# Side-chain swaps in an antibody against a bacterial DUF4397 protein

How does an antibody grip a surface that mixes greasy and polar chemistry? This site on a bacterial DUF4397 domain-containing protein spreads tyrosines and leucines across strands and loops, among serines and charged groups that are costly to take out of water.

Target sequence: MAAGAASARNTTAFAAETKIVSLYATVPVFVKFGDSTVTAASTDHYFPAGLYYDIAIGGDQAGHYTHLAVLRSGTTSGDVYLSEKE

Starting antibody Fv: VH: EVQLVQSGAEVKKPGASVKVSCKASGYTDDRSIAHWVRQAPGQGLEWIGGIFVVFDAAKYRQKFQGRVTMTADTSTSTVYMELSSLRSEDTAVYYCARQEFPTYDDPDEPYKVVWGQGTLVTVSS VL: DVQVTQSPSSLSASVGDRVTITCRSSQSVDPYNLANSLSWYLHKPGKAPQLLIYEISNRASGVPDRFSGSGSGTDFTLTISSLQPEDFATYYCMQLDGVTWTFGQGTKVEIK

In silico complex, binder last:
């Protein structure tokens, strides 16, 4: 997934059984979870580059998030790697 | 205490393919990149590419794009590098290396890289 | 593509000498970005490469304190304060950029 100047999100929603999303960014990014309309902005949660994250995506009363939006933090574009776990 | 054990030496003819294996033993998790690096006789170290195991994503040096494929079998803790259309200049020792990542919970974790013993691939007629 | 150049290509030295190897990258290293870092490796014939220094100046586990790394931006230095018999080898700097590794051409340290 691209980490660029405009907010981008996963095209295919996370699977219904997904409980954790693993994430690695090659450049620093802002990240926001949500539905198919989610966008990331510079006020959203900051994720440093070069660290591995396992992030719970919900599964309680509201169900789980289906999408993740990313926006580069600086002026250098890169990639965000994602994997779904149960 | 992770150890990487590579498959044995190979002798190939020009135009053939070679597939080198790299098996991890000891405790491991899937938050790693398995890199492949080679050294031809009289030459320096050359990065070929890597596979980010947890993401099932591979990236290759442009020079090798189209000739190399890297795969992982998580059930056996083994990664593979396949190089096709071999030429004599592909004669080298091929190393696998496992790069681990720090997590958000412990960002000060020391950088760790473990290397395999190397696999000699000889391409000759 | 990142380009990494070492100097010198080779050198001759005696046990006890201070040795300095330099590395220059075409792309600046960001010390606050763990996916953009510079490392130093030692390599001997018949053995796997050995990590000496990571993230510019951190010694890897078990590496003697005679090895030190320094630098910023595009210019970096490996120093061996007092060369030992086991230090005769080829040394490489390596830049991590995202998931890509780029090695310098190497510096062979030979016995004088």
């Amino acid at each position: 997934m691209a980490a660029g100047a405009a907010s981008a999100r996963n095209t295919t929603a996370f699977a219904a059984e997904t409980k954790i999303v693993s994430l690695y960014a090659t450049v620093p990014v802002f990240v926001k979870f949500g539905d198919s309309t989610v966008t990331a902005a510079s006020t959203d949660h900051y994720f440093p580059a070069g660290l591995y994250y396992d992030i719970a995506i919900g599964g309680d009363q509201a169900g789980h998030y289906t999408h993740l939006a990313v926006l580069r933090s600086g002026t250098t574009s890169g990639d965000v790697y994602l994997s779904e776990k149960e | 205490e992770v150890q990487l054990v590579q498959s044995g030496a190979e002798v190939k003819k020009p135009g053939a393919s070679v597939k080198v294996s790299c098996k991890a033993s000891g405790y491991t998790d899937d938050r790693s990149i398995a890199h492949w690096v080679r050294q031809a006789p009289g030459q320096g170290l050359e990065w070929i590419g890597g596979i980010f195991v947890v993401f099932d994503a591979a990236k290759y040096r442009q020079k090798f794009q189209g000739r190399v494929t890297m795969t992982a079998d998580t059930s056996t803790s083994t990664v593979y590098m396949e190089l096709s259309s071999l030429r004599s200049e592909d004669t080298a020792v091929y190393y696998c290396a496992r790069q681990e990542f720090p997590t958000y919970d412990d960002p000060d974790e020391p950088y760790k890289v473990v290397w395999g013993q190397g696999t000699l691939v000889t391409v000759s007629s | 593509d990142v380009q990494v150049t070492q100097s010198p290509s080779s050198l001759s030295a005696s046990v006890g000498d201070r040795v300095t190897i330099t590395c220059r990258s075409s792309q600046s290293v960001d010390p606050y970005n763990l996916a953009n870092s510079l490392s130093w490796y030692l390599h001997k014939p018949g053995k796997a490469p050995q990590l000496l220094i990571y993230e510019i100046s951190n010694r890897a586990s078990g590496v003697p304190d005679r090895f030190s790394g320094s630098g910023s931006g595009t210019d970096f230095t490996l120093t061996i304060s007092s060369l030992q018999p086991e230090d005769f080898a080829t040394y490489y700097c390596m830049q991590l950029d995202g998931v890509t590794w780029t090695f310098g051409q190497g510096t062979k340290v030979e016995i004088k």

All structures and effects on binding here come from computation, not experiment. Antibody residues are marked heavy-chain or light-chain and numbered sequentially along each chain. Each mutant is built from and compared with the working design, the best so far.

## Heavy-chain F55I

Heavy-chain F55, in CDR-H2, rests against target S22, L23, Y24, Y52, Y81, L82 and S83. Does swapping it for isoleucine make the association less stable?

Prediction: Yes, association becomes less stable. The mutant cannot be placed reliably, but a smaller, branched side chain probably cannot cover what the ring does.

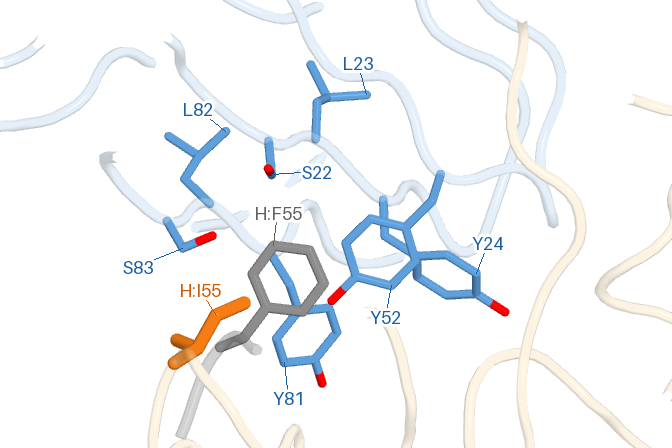
Heavy-chain F55I, with the old side chain gray, the new one orange, and target S22, L23, Y24, Y52, Y81, L82 and S83 blue. In every panel, a dashed line is a polar contact in that particular model; the discussion ignores those that don't recur across predictions.

## Heavy-chain F55I and light-chain L34V

Light-chain L34, in CDR-L1, lies against target G50 and L51. Is the interaction likely to be reinforced by valine there, together with heavy-chain F55I?

Prediction: No, it is likely to be severely undermined. The new contacts are uncertain. The loss exceeds that from F55I alone, suggesting that shortening the leucine adds a cost.

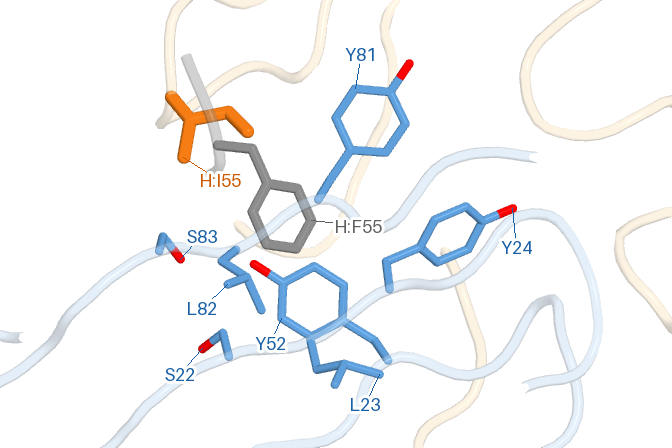
Heavy-chain F55I in the double mutant, with target S22, L23, Y24, Y52, Y81, L82 and S83.

## Light-chain V99I

Light-chain V99, in CDR-L3, touches target Y81. What's the likely effect of isoleucine?

Prediction: Likely no real change, so valine stays. Isoleucine meets the same tyrosine, and its extra carbon seems to add little. Light-chain A35 loses contact with target A49.

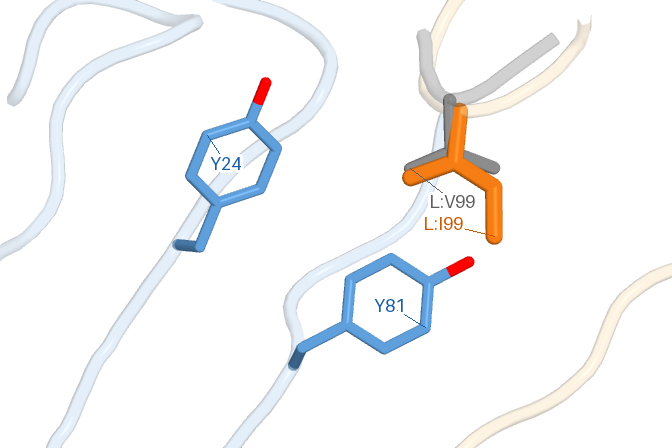
Light-chain V99I beside target Y24 and Y81.

## Heavy-chain R31L and light-chain A35H

Heavy-chain R31, in CDR-H1, leans on target Y52, while light-chain A35, in CDR-L1, meets target T26 and A49. Before I order leucine and histidine in their places, does the pair hurt binding?

Prediction: No, it's essentially neutral, and neither swap is kept. Leucine touches target Y24 and Y52. Histidine contacts target Y24 and T26, hydrogen-bonding to the former, and light-chain N33 bonds to the T26 backbone. Losses may offset these gains: heavy-chain V54 gives up its backbone hydrogen bond to target S83, and heavy-chain F55 leaves target S22 and L23.

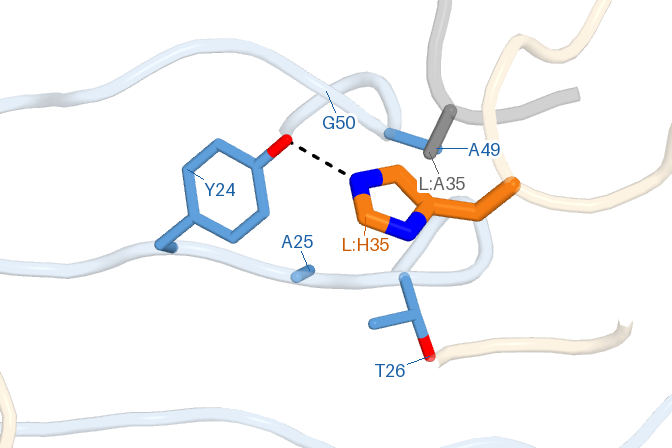
Light-chain A35H with target Y24, A25, T26, A49 and G50.

## Heavy-chain P107L

Heavy-chain P107, in CDR-H3, sits against target L51. Does leucine here make the association less stable?

Prediction: No, association becomes more stable, and P107L enters the working design. The leucine only grazes L51, so contacts don't explain the gain. Removing proline's backbone constraint may let the loop settle better.

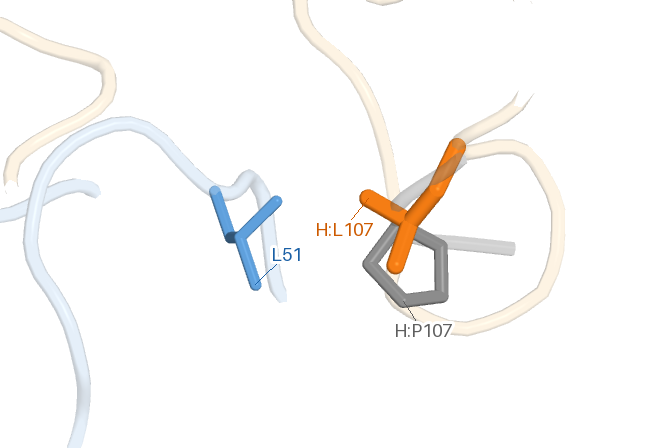
Heavy-chain P107L beside target L51.

## Heavy-chain R31M

Heavy-chain R31 contacts target Y52. Is the interaction likely to be reinforced by uncharged methionine?

Prediction: No, likely undermined. Methionine still meets Y52, while heavy-chain F55 loses target L23. That contact also disappears in the neutral mutant containing R31L, so the cause is unclear.

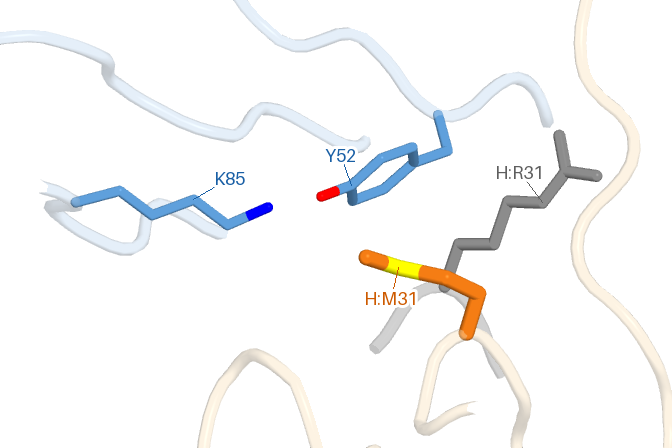
Heavy-chain R31M with target Y52 and K85.

## Heavy-chain F55V

The heavy-chain F55 ring spans target Y24, Y52, Y81 and nearby strand residues. What's the likely effect of valine?

Prediction: Likely a large loss in binding. No dependable structure emerges. Like isoleucine, valine presumably lacks the reach and flat face that suit these tyrosines.

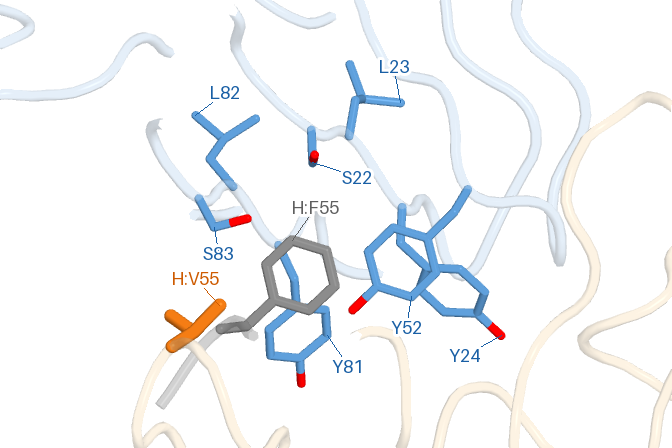
Heavy-chain F55V with target S22, L23, Y24, Y52, Y81, L82 and S83.

## Light-chain L34Y

Light-chain L34 covers target loop residues G50 and L51. Before tyrosine goes on the order sheet, does it hurt binding?

Prediction: Yes, binding suffers. Tyrosine keeps both contacts and adds a backbone-to-backbone hydrogen bond with target A49, which leaves the loss unexplained. Its rigid ring may fit this loop less comfortably than leucine does.

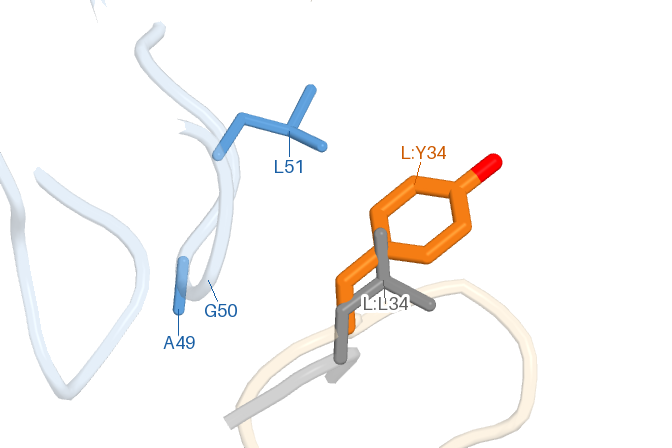
Light-chain L34Y with target A49, G50 and L51.

## Heavy-chain F55I with P107L present

Heavy-chain F55 still lies across the target's strands and Y52. Does isoleucine make the association less stable now that the working design carries heavy-chain L107?

Prediction: Yes, much less stable. The binding arrangement is again uncertain, and the altered CDR-H3 apparently cannot compensate for the missing ring.

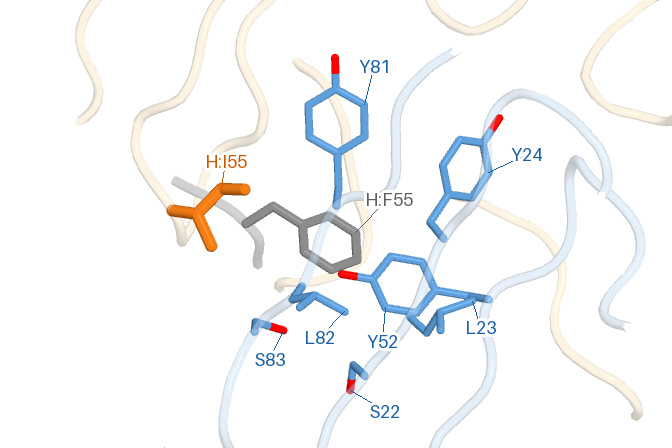
Heavy-chain F55I among target S22, L23, Y24, Y52, Y81, L82 and S83.

## Light-chain N33S

Light-chain N33, in CDR-L1, only brushes target T26, V27, P28 and A49. Is serine likely to reinforce the interaction?

Prediction: No, it is likely left as is, and asparagine stays. Serine skims just A49, but such faint contacts probably offer little to lose.

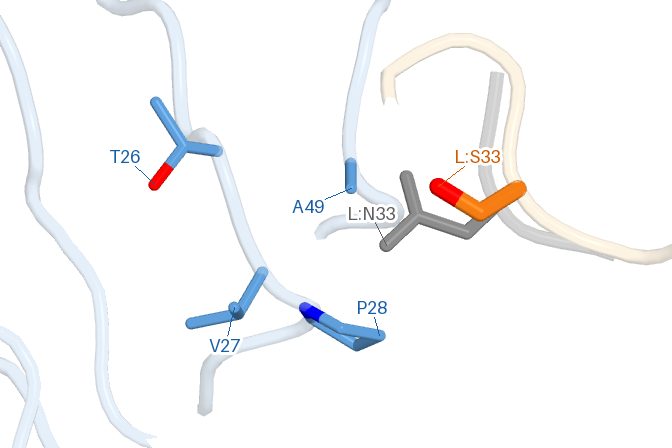
Light-chain N33S with target T26, V27, P28 and A49.

## Light-chain L34T

Light-chain L34 offers a nonpolar surface to target G50 and L51. What's the likely effect of smaller, polar threonine?

Prediction: Likely a loss in binding. Threonine trades that packing for a hydrogen bond to the G50 backbone, and light-chain G98 loses its backbone bond to target Y24. Heavy-chain Y104 gains a backbone bond with target Y52 and heavy-chain L107 settles against target L51, but these apparently cannot replace the leucine's fit.

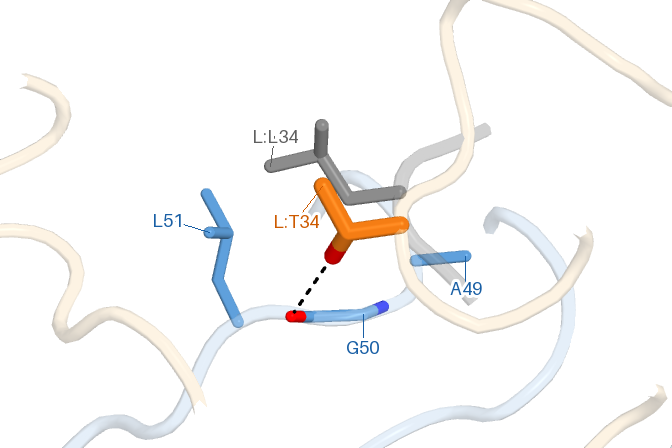
Light-chain L34T with target A49, G50 and L51.

## Heavy-chain F52L

In the working design, heavy-chain F52 of CDR-H2 presses on target Y24. Before I order leucine there, does it hurt binding?

Prediction: No, it actually helps, and F52L is carried forward. Leucine contacts target Y81 instead, while light-chain V99 loses touch with that tyrosine. The smaller side chain may fit more easily here, though the contacts alone don't show why.

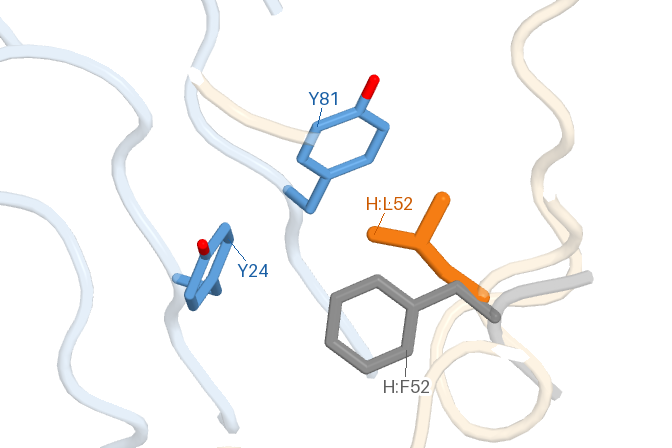
Heavy-chain F52L with target Y24 and Y81.

## Heavy-chain Y104H

Heavy-chain Y104, in CDR-H3, now makes only glancing contact with target L51 and Y53. Does histidine make the association less stable?

Prediction: No, stability is about the same, and tyrosine is retained. Histidine just reaches L51, suggesting that neither ring contributes much.

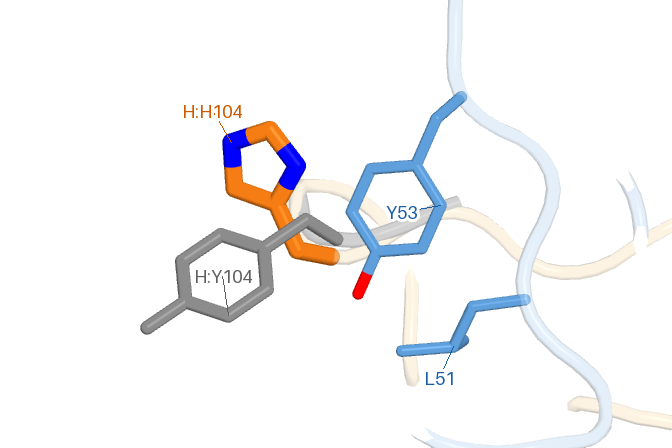
Heavy-chain Y104H with target L51 and Y53.

## Heavy-chain V54D and F101L

Heavy-chain V54, in CDR-H2, makes a backbone hydrogen bond to target S83, and heavy-chain F101, in CDR-H3, rests on target Y24 and Y52. Is the interaction likely to be reinforced by aspartate and leucine, respectively?

Prediction: Yes, likely reinforced, and both join the working design. Aspartate keeps the S83 bond, touches and hydrogen-bonds to target Y52, and forms a salt bridge with target K85. Leucine retains both tyrosine contacts. Light-chain A35 loses target A49, and light-chain G98 loses its bond to target Y24. The new polar pairings plausibly drive the gain, but neither swap is tested alone.

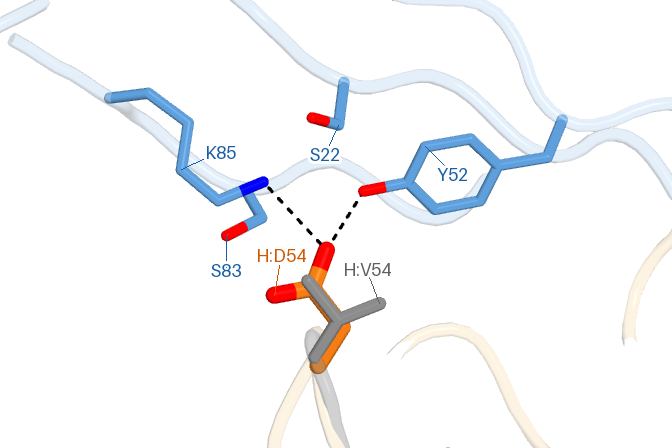
Heavy-chain V54D with target S22, Y52, S83 and K85.

## Heavy-chain P102R

Heavy-chain P102, in CDR-H3, touches target L51 and shares a backbone-to-backbone hydrogen bond with target Y52. What's the likely effect of arginine?

Prediction: Likely no real change, so proline stays. Arginine loses the L51 contact but keeps the backbone bond, which may matter more than the side chain. Heavy-chain L52 gains contact with target Y24.

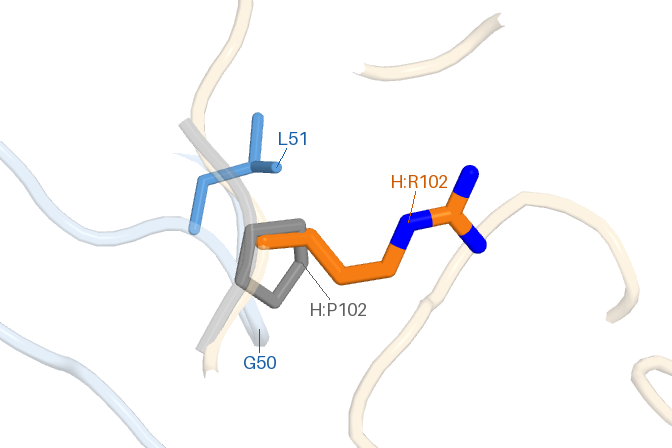
Heavy-chain P102R with target G50 and L51.

## What does this target want from a binder?

The best design overall carries heavy-chain F52L, V54D, F101L and P107L, and is predicted to bind far better than the start.

Final sequence: VH: EVQLVQSGAEVKKPGASVKVSCKASGYTDDRSIAHWVRQAPGQGLEWIGGILVDFDAAKYRQKFQGRVTMTADTSTSTVYMELSSLRSEDTAVYYCARQELPTYDDLDEPYKVVWGQGTLVTVSS VL: DVQVTQSPSSLSASVGDRVTITCRSSQSVDPYNLANSLSWYLHKPGKAPQLLIYEISNRASGVPDRFSGSGSGTDFTLTISSLQPEDFATYYCMQLDGVTWTFGQGTKVEIK

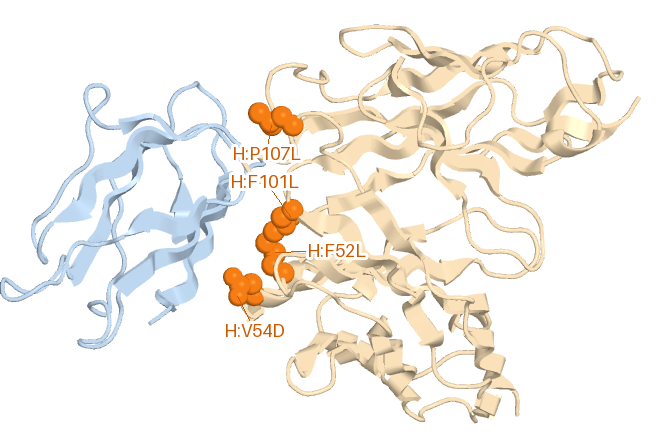
The final complex, with the target pale blue, the antibody pale orange and side chains that differ from the start as orange spheres.

The predictions favor an aromatic anchor, heavy-chain F55, among target Y24, Y52 and Y81, with light-chain L34 covering target G50 and L51. They prefer leucine at heavy-chain 52 and 107, and arginine over methionine at heavy-chain 31. They also favor heavy-chain D54, facing target K85, in combination with heavy-chain L101. In the final model, heavy-chain K59 pairs with target D79, and the heavy-chain P102 backbone bonds to target Y52.

The swaps tried at light-chain 33 and 99 and heavy-chain 102 and 104 make little predicted difference. The models argue against isoleucine or valine at heavy-chain 55, and against tyrosine, threonine and probably valine at light-chain 34, where even a new hydrogen bond does not make up for losing leucine.